The target is a PadR-like transcriptional regulator from Methanomicrobia, possibly just one domain of the full protein. Its binding site is a broad, mostly helical surface where aromatic and aliphatic side chains sit among charged ones. Every structure and binding outcome here is a computed prediction, and none comes from an assay.

Target sequence: MKEVWKFAPENGKERGFLTILILHSLDREPKSGYDLLKEIEEKTNGAWVPNKGTLYPILKSLEEEGQIQVKEIGKRSKRIYELTDSGRQTISDLRDKKEVSEARVNFFKKMHLEIFGEENISFINLMMDMRFYVEDLPAEKKEKAIGMISSTFEEIKRL

The starting design is a three-helix minibinder of 75 residues: SNKMFEFILKIFDIMIDLLYEGKLTDDNIDEILEALEAVKSYLERSKNIPNKDLMIFMINYIKEFLKRFRKFINQ

This is the structural model for those sequences.
């Protein structure tokens, strides 16, 4: 059991949180490093914006690894990046298959059980099932669903 | 609208992916915690943010999961 949770990169590069966030963003559409920073700034209302000194080396590393490539060079020598086939494979390996998506959720539930115990496990299972369903909704319906969840949360607080 | 809430959910999804791939390391945990703390601090200083309490609740849960997971892997 405990050995399943040990993780050390063997022969590949360890991918950080920001690296994966970049890959997901480029999967939606090609964009520049500036566009990536602006997107994160807009999503967080400026609360968290990666440093240029952190972001651009990641882009260079991803390009060297063959995960992204320059699609075009825009005005003022602005590099527009896109995912390669390898980059798309990195972010869609397990995501595109329902059985594998469920495996990721089940693995999380098992780890939650290991580190928190059985208390509230029915609640966590419900929340994970809801999260899975809501994530697949179109953007407009997703926004409505989040509002419904927030309203339910406020009602529960009043119990 | 709820772009910040979706960003928090994205962080959670990435955490699950890293966990499953065996790549939720001390460095990755530190990166995630940094982003979560920045967003939480913004929410605590701000007024009239839709879904604020729910977002803070979610952030606190993710941070507690990562804290306990870090202890688990470093035993």
């Amino acid at each position: 059991m405990k050995e399943v949770w040990k993780f050390a990169p063997e022969n590949g590069k360890e991918r950080g949180f920001l690296t994966i966030l970049i890959l997901h963003s480029l999967d939606r559409e090609p964009k520049s490093g500036y566009d990536l920073l602006k997107e994160i700034e807009e999503k967080t209302n400026g609360a968290w914006v990666p440093n240029k000194g952190t972001l651009y080396p990641i882009l260079k590393s991803l390009e060297e690894e063959g995960q992204i490539q320059v699609k075009e060079i825009g005005k003022r020598s602005k590099r527009i990046y896109e995912l390669t086939d390898s980059g798309r494979q990195t972010i869609s390996d397990l995501r595109d298959k329902k059985e594998v998506s469920e495996a990721r959720v089940n693995f999380f539930k098992k780890m939650h059980l290991e580190i928190f115990g059985e208390e509230n496990i029915s609640f966590i299972n419900l929340m994970m099932d809801m999260r899975f369903y809501v994530e697949d909704l179109p953007a407009e319906k997703k926004e409505k669903a989040i509002g419904m969840i927030s309203s339910t949360f406020e009602e529960i607080k009043r119990l | 609208s709820n772009k910040m809430f979706e960003f928090i959910l994205k962080i959670f999804d990435i955490m699950i992916d890293l966990l499953y791939e065996g790549k939720l390391t001390d460095d990755n945990i530190d990166e995630i915690l940094e982003a979560l703390e920045a967003v939480k601090s913004y929410l605590e200083r701000s007024k009239n943010i839709p879904n604020k309490d729910l977002m803070i609740f979610m952030i606190n849960y993710i941070k507690e999961f990562l804290k306990r997971f870090r202890k688990f892997i470093n035993q």

Each variant is compared with the reference, the best design so far. Substitutions are always in the binder, and the residues they touch belong to the target.

Do I14V, L19F and F72Y give the binder better affinity than the reference? In helix 1, I14 rests on target F17, I20 and L21, and L19 on F107, F108 and M111. In helix 3, F72 touches W5, M111, E114 and I115. No, predicted affinity is far poorer. V14 loses L21, F19 adds W5, and Y72 hydrogen-bonds to E114. The shorter valine may leave a gap, or the new ring at 19 may crowd its neighbors, but the effects cannot be separated.

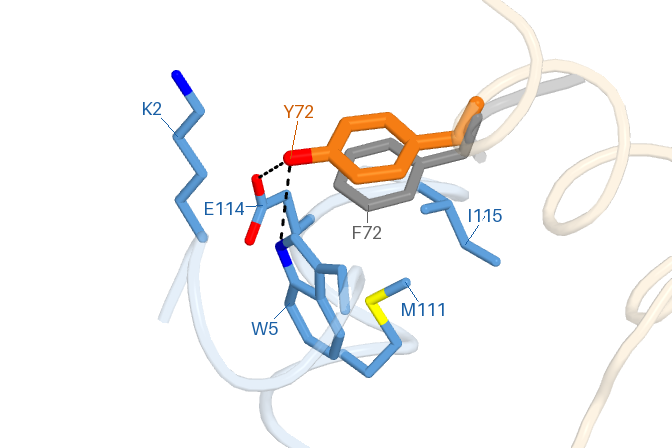
F72Y near target W5, M111, E114 and I115, with the old side chain gray, the new one orange and target residues blue. Throughout, dashed lines are the polar contacts of just the one model drawn; only those that persist from model to model count as bonds in the text.

Would a variant with F5Y, K10H and I14L lose grip? All lie in helix 1: F5 touches target I146, K10 grazes L21 and H24, and I14 covers F17, I20 and L21. Yes, its modelled grip loosens. Y5 keeps I146, while H10 and L14 both reach H24. Binder F7 loses target L21, but the contacts offer no clear explanation.

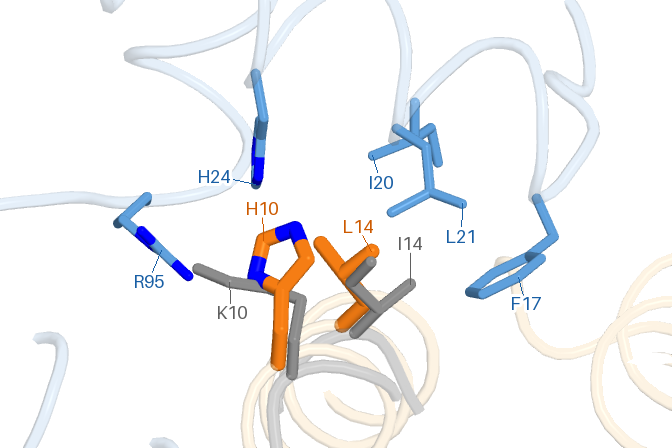
I14L and K10H near target F17, I20, L21 and H24.

How does predicted affinity change with G22L and F65G? G22, in the first loop, only skims the target, while F65 in helix 3 nestles among F108, M111, H112, I115 and F116. Predicted affinity falls sharply. L22 makes little contact, and G65 retains just a trace of I115 and F116. Glycine probably empties a hydrophobic pocket and destabilizes the helix, though leucine could also strain the loop.

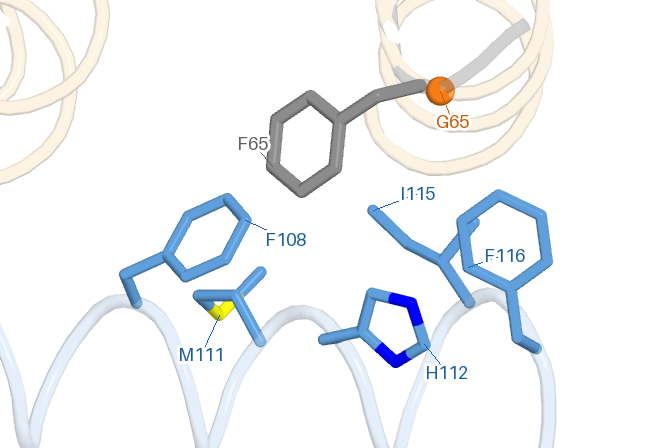
F65G with target F108, M111, H112, I115 and F116.

What would you expect from K10I and K23S? K10 brushes target L21 and H24, and K23, in the first loop, brushes F7 and E14. Expect roughly unchanged binding, so the reference stays. Both replacements also make only glancing contact, which suggests that neither lysine contributes much.

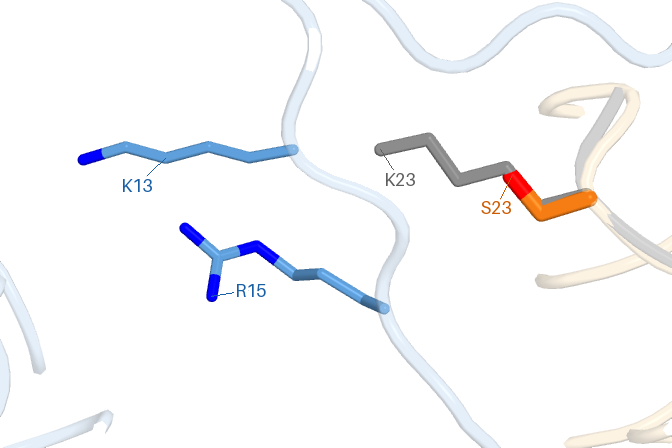
K23S near target K13 and R15.

Will Y20I and F65H let the binder engage more strongly? Y20, late in helix 1, lies against target A103, R104 and F107, and F65 fills the pocket around F108. No, the predicted engagement is much weaker. I20 gives up A103, H65 gives up M111 and I115, and binder E21 loses its salt bridge to target R104. A smaller, more polar ring likely suits the oily pocket poorly, although Y20I may share the blame.

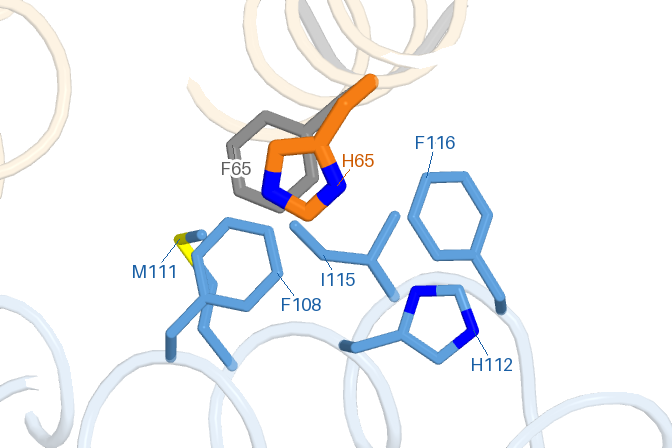
F65H with target F108, M111, H112, I115 and F116.

Would L9I and A35R be a step backward? L9 in helix 1 leans on target R131, and A35 in helix 2 on W48. Yes, computed binding worsens. I9 keeps R131 and R35 reaches F17 as well as W48, but binder A38 loses touch with W48. A long, charged side chain may fit badly where alanine lets the helix sit close.

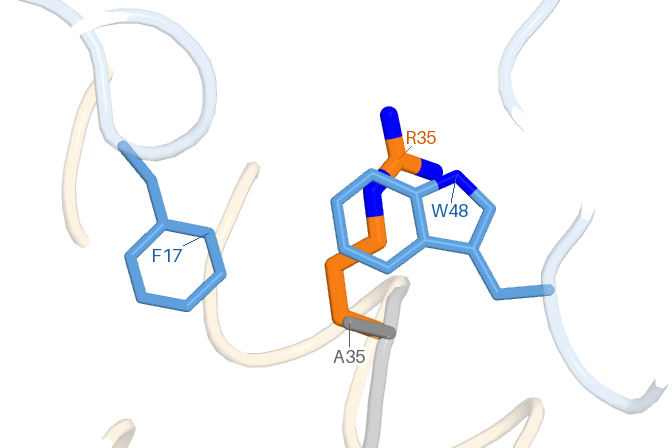
A35R beside target F17 and W48.

Do A35L and A38Y improve affinity? These alanines are a turn apart in helix 2, both against target W48. No, predicted affinity is poorer. L35 adds F17, while Y38 leaves W48 and hardly reaches A47. Together with the arginine variant, this suggests that this face has little room for bulk, whether charged or not.

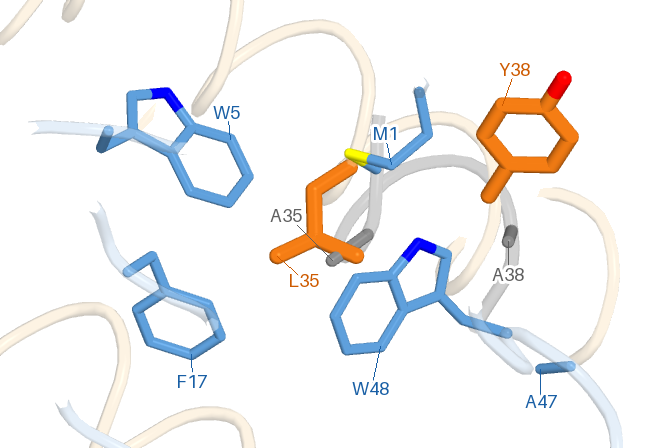
A35L and A38Y near target F17, A47 and W48.

Would the binder lose grip with N28L and F72Q? N28 in helix 2 hydrogen-bonds to the target backbone at R15 and F17, and F72 covers W5, M111, E114 and I115. Yes, its grip is predicted to loosen. L28 touches G16 and F17, but its side chain cannot hydrogen-bond, and Q72 only grazes E114 and I115. Either loss could account for the decline.

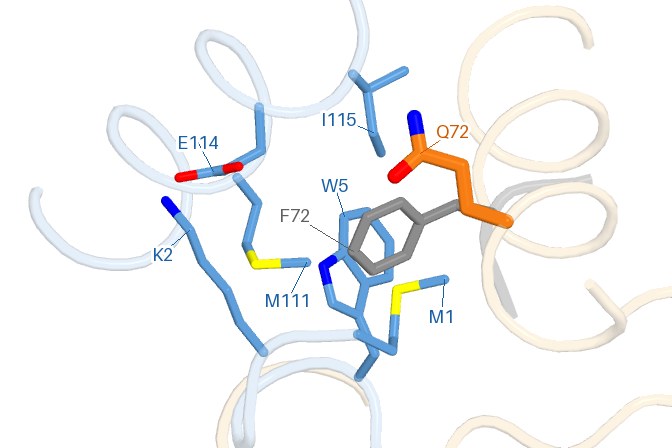
F72Q near target W5, M111, E114 and I115.

What happens to predicted affinity with K3P, Y61F and F72Y? K3, at the start of helix 1, touches target K43. Y61 in helix 3 sits among F108, H112, F116 and I124, hydrogen-bonding to H112, and F72 lies on the W5 and I115 patch. Predicted affinity rises, and this variant becomes the reference, carrying all three substitutions forward.

P3 keeps K43, F61 trades F116 and the hydrogen bond for M127, and Y72 keeps M111, E114 and I115. Binder F57 also gains target F123. Dropping the hydroxyl at 61 may let the ring settle into hydrophobic surroundings, while proline suits a helix start and removes a positive charge near K43. F72Y also appeared in a much poorer variant, and no substitution here can be credited alone.

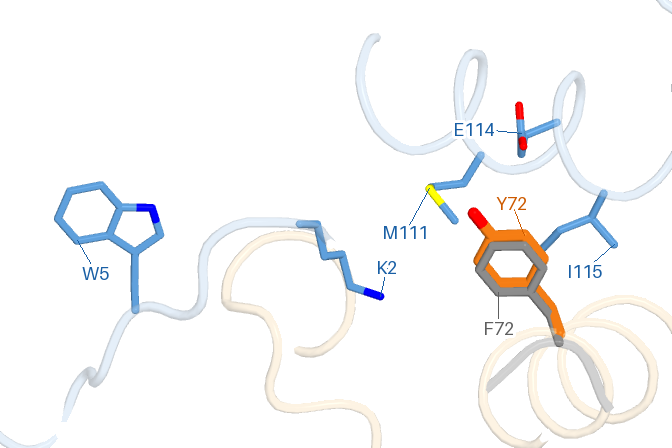
F72Y near target W5, M111, E114 and I115.

What should we expect from F7M and F57H? Binder F7 in helix 1 sits against target L21, T44 and W48, and F57 in helix 3 against F123 and F153. Expect weaker binding, most likely. M7 exchanges its partners for K43, H57 keeps only F153, and binder F61 loses target M127. Both phenylalanines seem to fill hydrophobic spaces that their replacements cover less well.

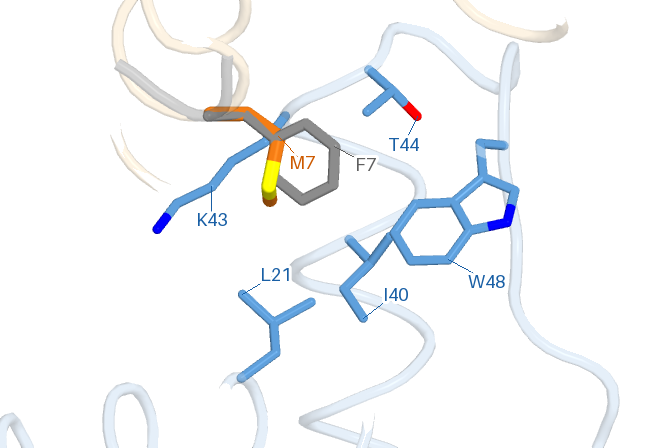
F7M with target L21, I40, K43, T44 and W48.

Will F7A and I16V make the binder engage more strongly? Binder F7 occupies the hollow by target L21, T44 and W48, and I16, further along helix 1, touches R104. No, less strongly, by prediction. V16 keeps R104 and adds F108, but A7 scarcely reaches K43 and T44. The missing ring is the likelier cause.

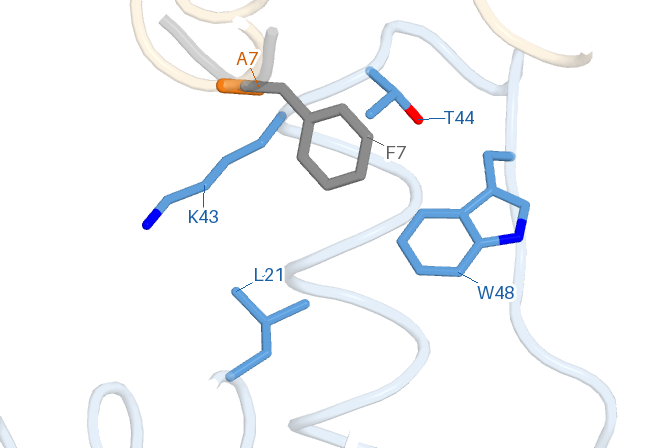
F7A with target L21, K43, T44 and W48.

Would D13V, E31W and A38F set the binder back? D13 in helix 1 forms a salt bridge with target R131, close to the like charge of E135. In helix 2, E31 touches F17 and hydrogen-bonds to its backbone, and A38 meets W48. Yes, modelled binding worsens greatly. The binder shifts on the target, putting V13 by V100, W31 by K13, and F38 by W5 and W48. The salt bridge is gone, and the large rings may be pushing helix 2 out of place.

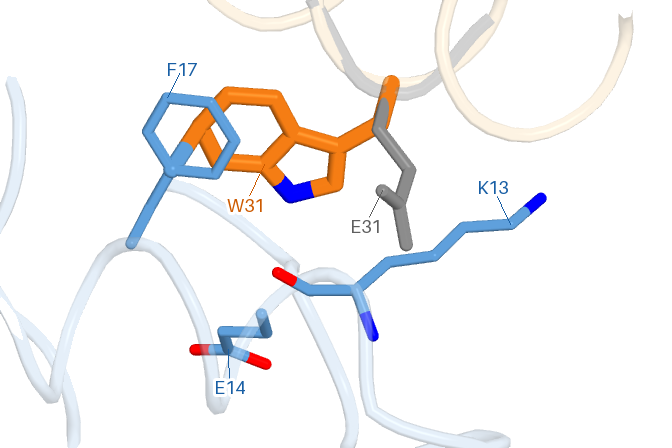
E31W near target K13, E14 and F17, with the old binder laid onto the new pose.

Do E21Y, N51S and F65E bring better affinity? E21, ending helix 1, forms a salt bridge with target R104. N51, in the second loop, hydrogen-bonds to S150, and F65 contacts F108, M111, H112 and I115. No, predicted affinity is far poorer. Y21 touches P9 and hydrogen-bonds to R104, S51 keeps its bond, and E65 bonds to H112 but loses the hydrophobic packing. A charge in that pocket is probably costly, and the lost salt bridge may add to the damage.

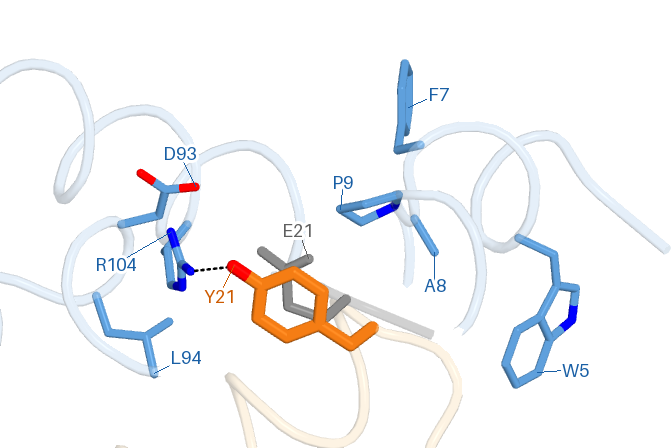
E21Y near target P9 and R104.

Would the grip slip with F12Y and Y72H? F12, midway along helix 1, rests on target F108 and M128, and Y72 on M111, E114 and I115. Yes, the computed grip loosens. Y12 swaps M128 for R131, and H72 loses M111. Each more polar side chain leaves a methionine behind, plausibly weakening the hydrophobic packing.

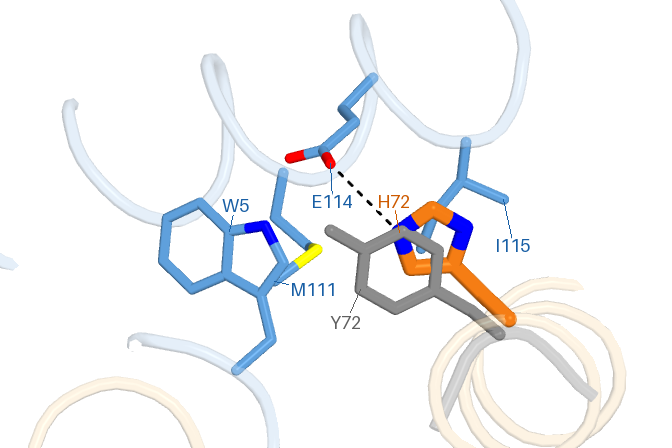
Y72H near target W5, M111, E114 and I115.

How does predicted affinity respond to F7W, F57L and Y72K? Binder F7 touches target L21, T44 and W48, F57 touches F123 and F153, and Y72 touches M111, E114 and I115. Predicted affinity falls. W7 trades L21 for K43, L57 loses F123, and K72 touches only W5. Larger, smaller and more flexible replacements at 7 all lose L21, suggesting that phenylalanine's shape matters, though none is tested alone.

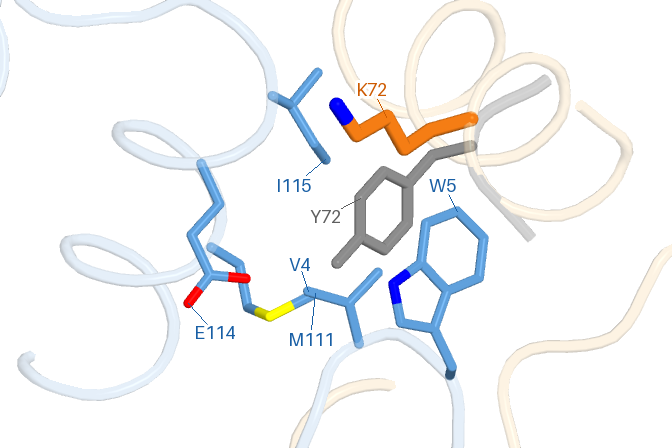
Y72K near target W5, M111, E114 and I115.

What would you expect from K23Q and E31I? K23 in the first loop skims target F7 and E14, while E31 in helix 2 touches F17 and hydrogen-bonds to its backbone. Expect stronger binding, probably, and this variant becomes the reference. Q23 settles against P9 and E14, and I31 contacts F17, L18 and W48. A compact hydrophobic side chain may suit this patch better than either glutamate or bulky tryptophan, although glutamine could contribute too.

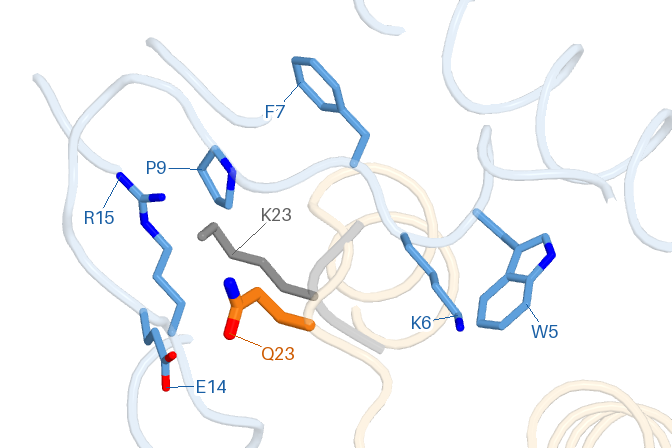
K23Q near target F7, P9, E14 and R15.

The best design overall carries K3P, K23Q, E31I, Y61F and F72Y. It is predicted to bind better than the starting design, with a confidently modelled interface: SNPMFEFILKIFDIMIDLLYEGQLTDDNIDIILEALEAVKSYLERSKNIPNKDLMIFMINFIKEFLKRFRKYINQ

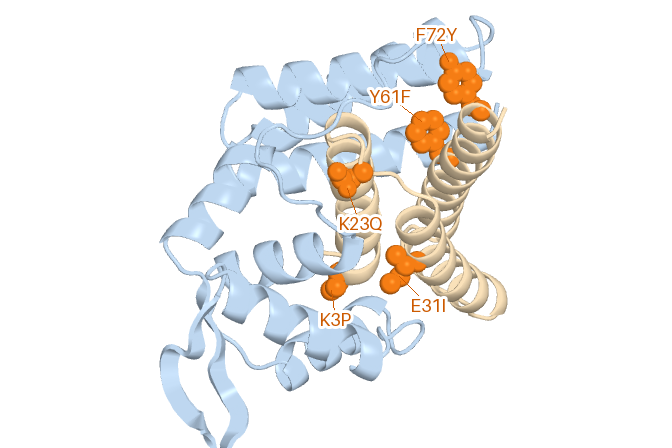
The final complex, with the target pale blue, the binder pale orange and side chains that differ from the start as orange spheres.

Since substitutions always come in groups, preferences at single positions remain inferences. The predictions favor well-fitted aromatic rings across the target's hydrophobic patches. The clearest case is phenylalanine at binder position 65, against target F108, H112 and I115, as every variant replacing it fares far worse. They also favor phenylalanine at 7 for target L21 and W48, at 12 for F108 and M128, and at 57 and 61 for the surface around F123, M127 and F153, with tyrosine or phenylalanine at 72 beside I115.

Around target F17 and W48, the predictions favor isoleucine at binder positions 14 and 31 and small alanines at 35 and 38. Polar partners are best kept: binder D13 for target R131, D17 and E21 for R104, and N28 for the backbone at F17. They disfavor glycine or polar side chains in the aromatic positions, bulk at 35 and 38, and giving up those salt bridges.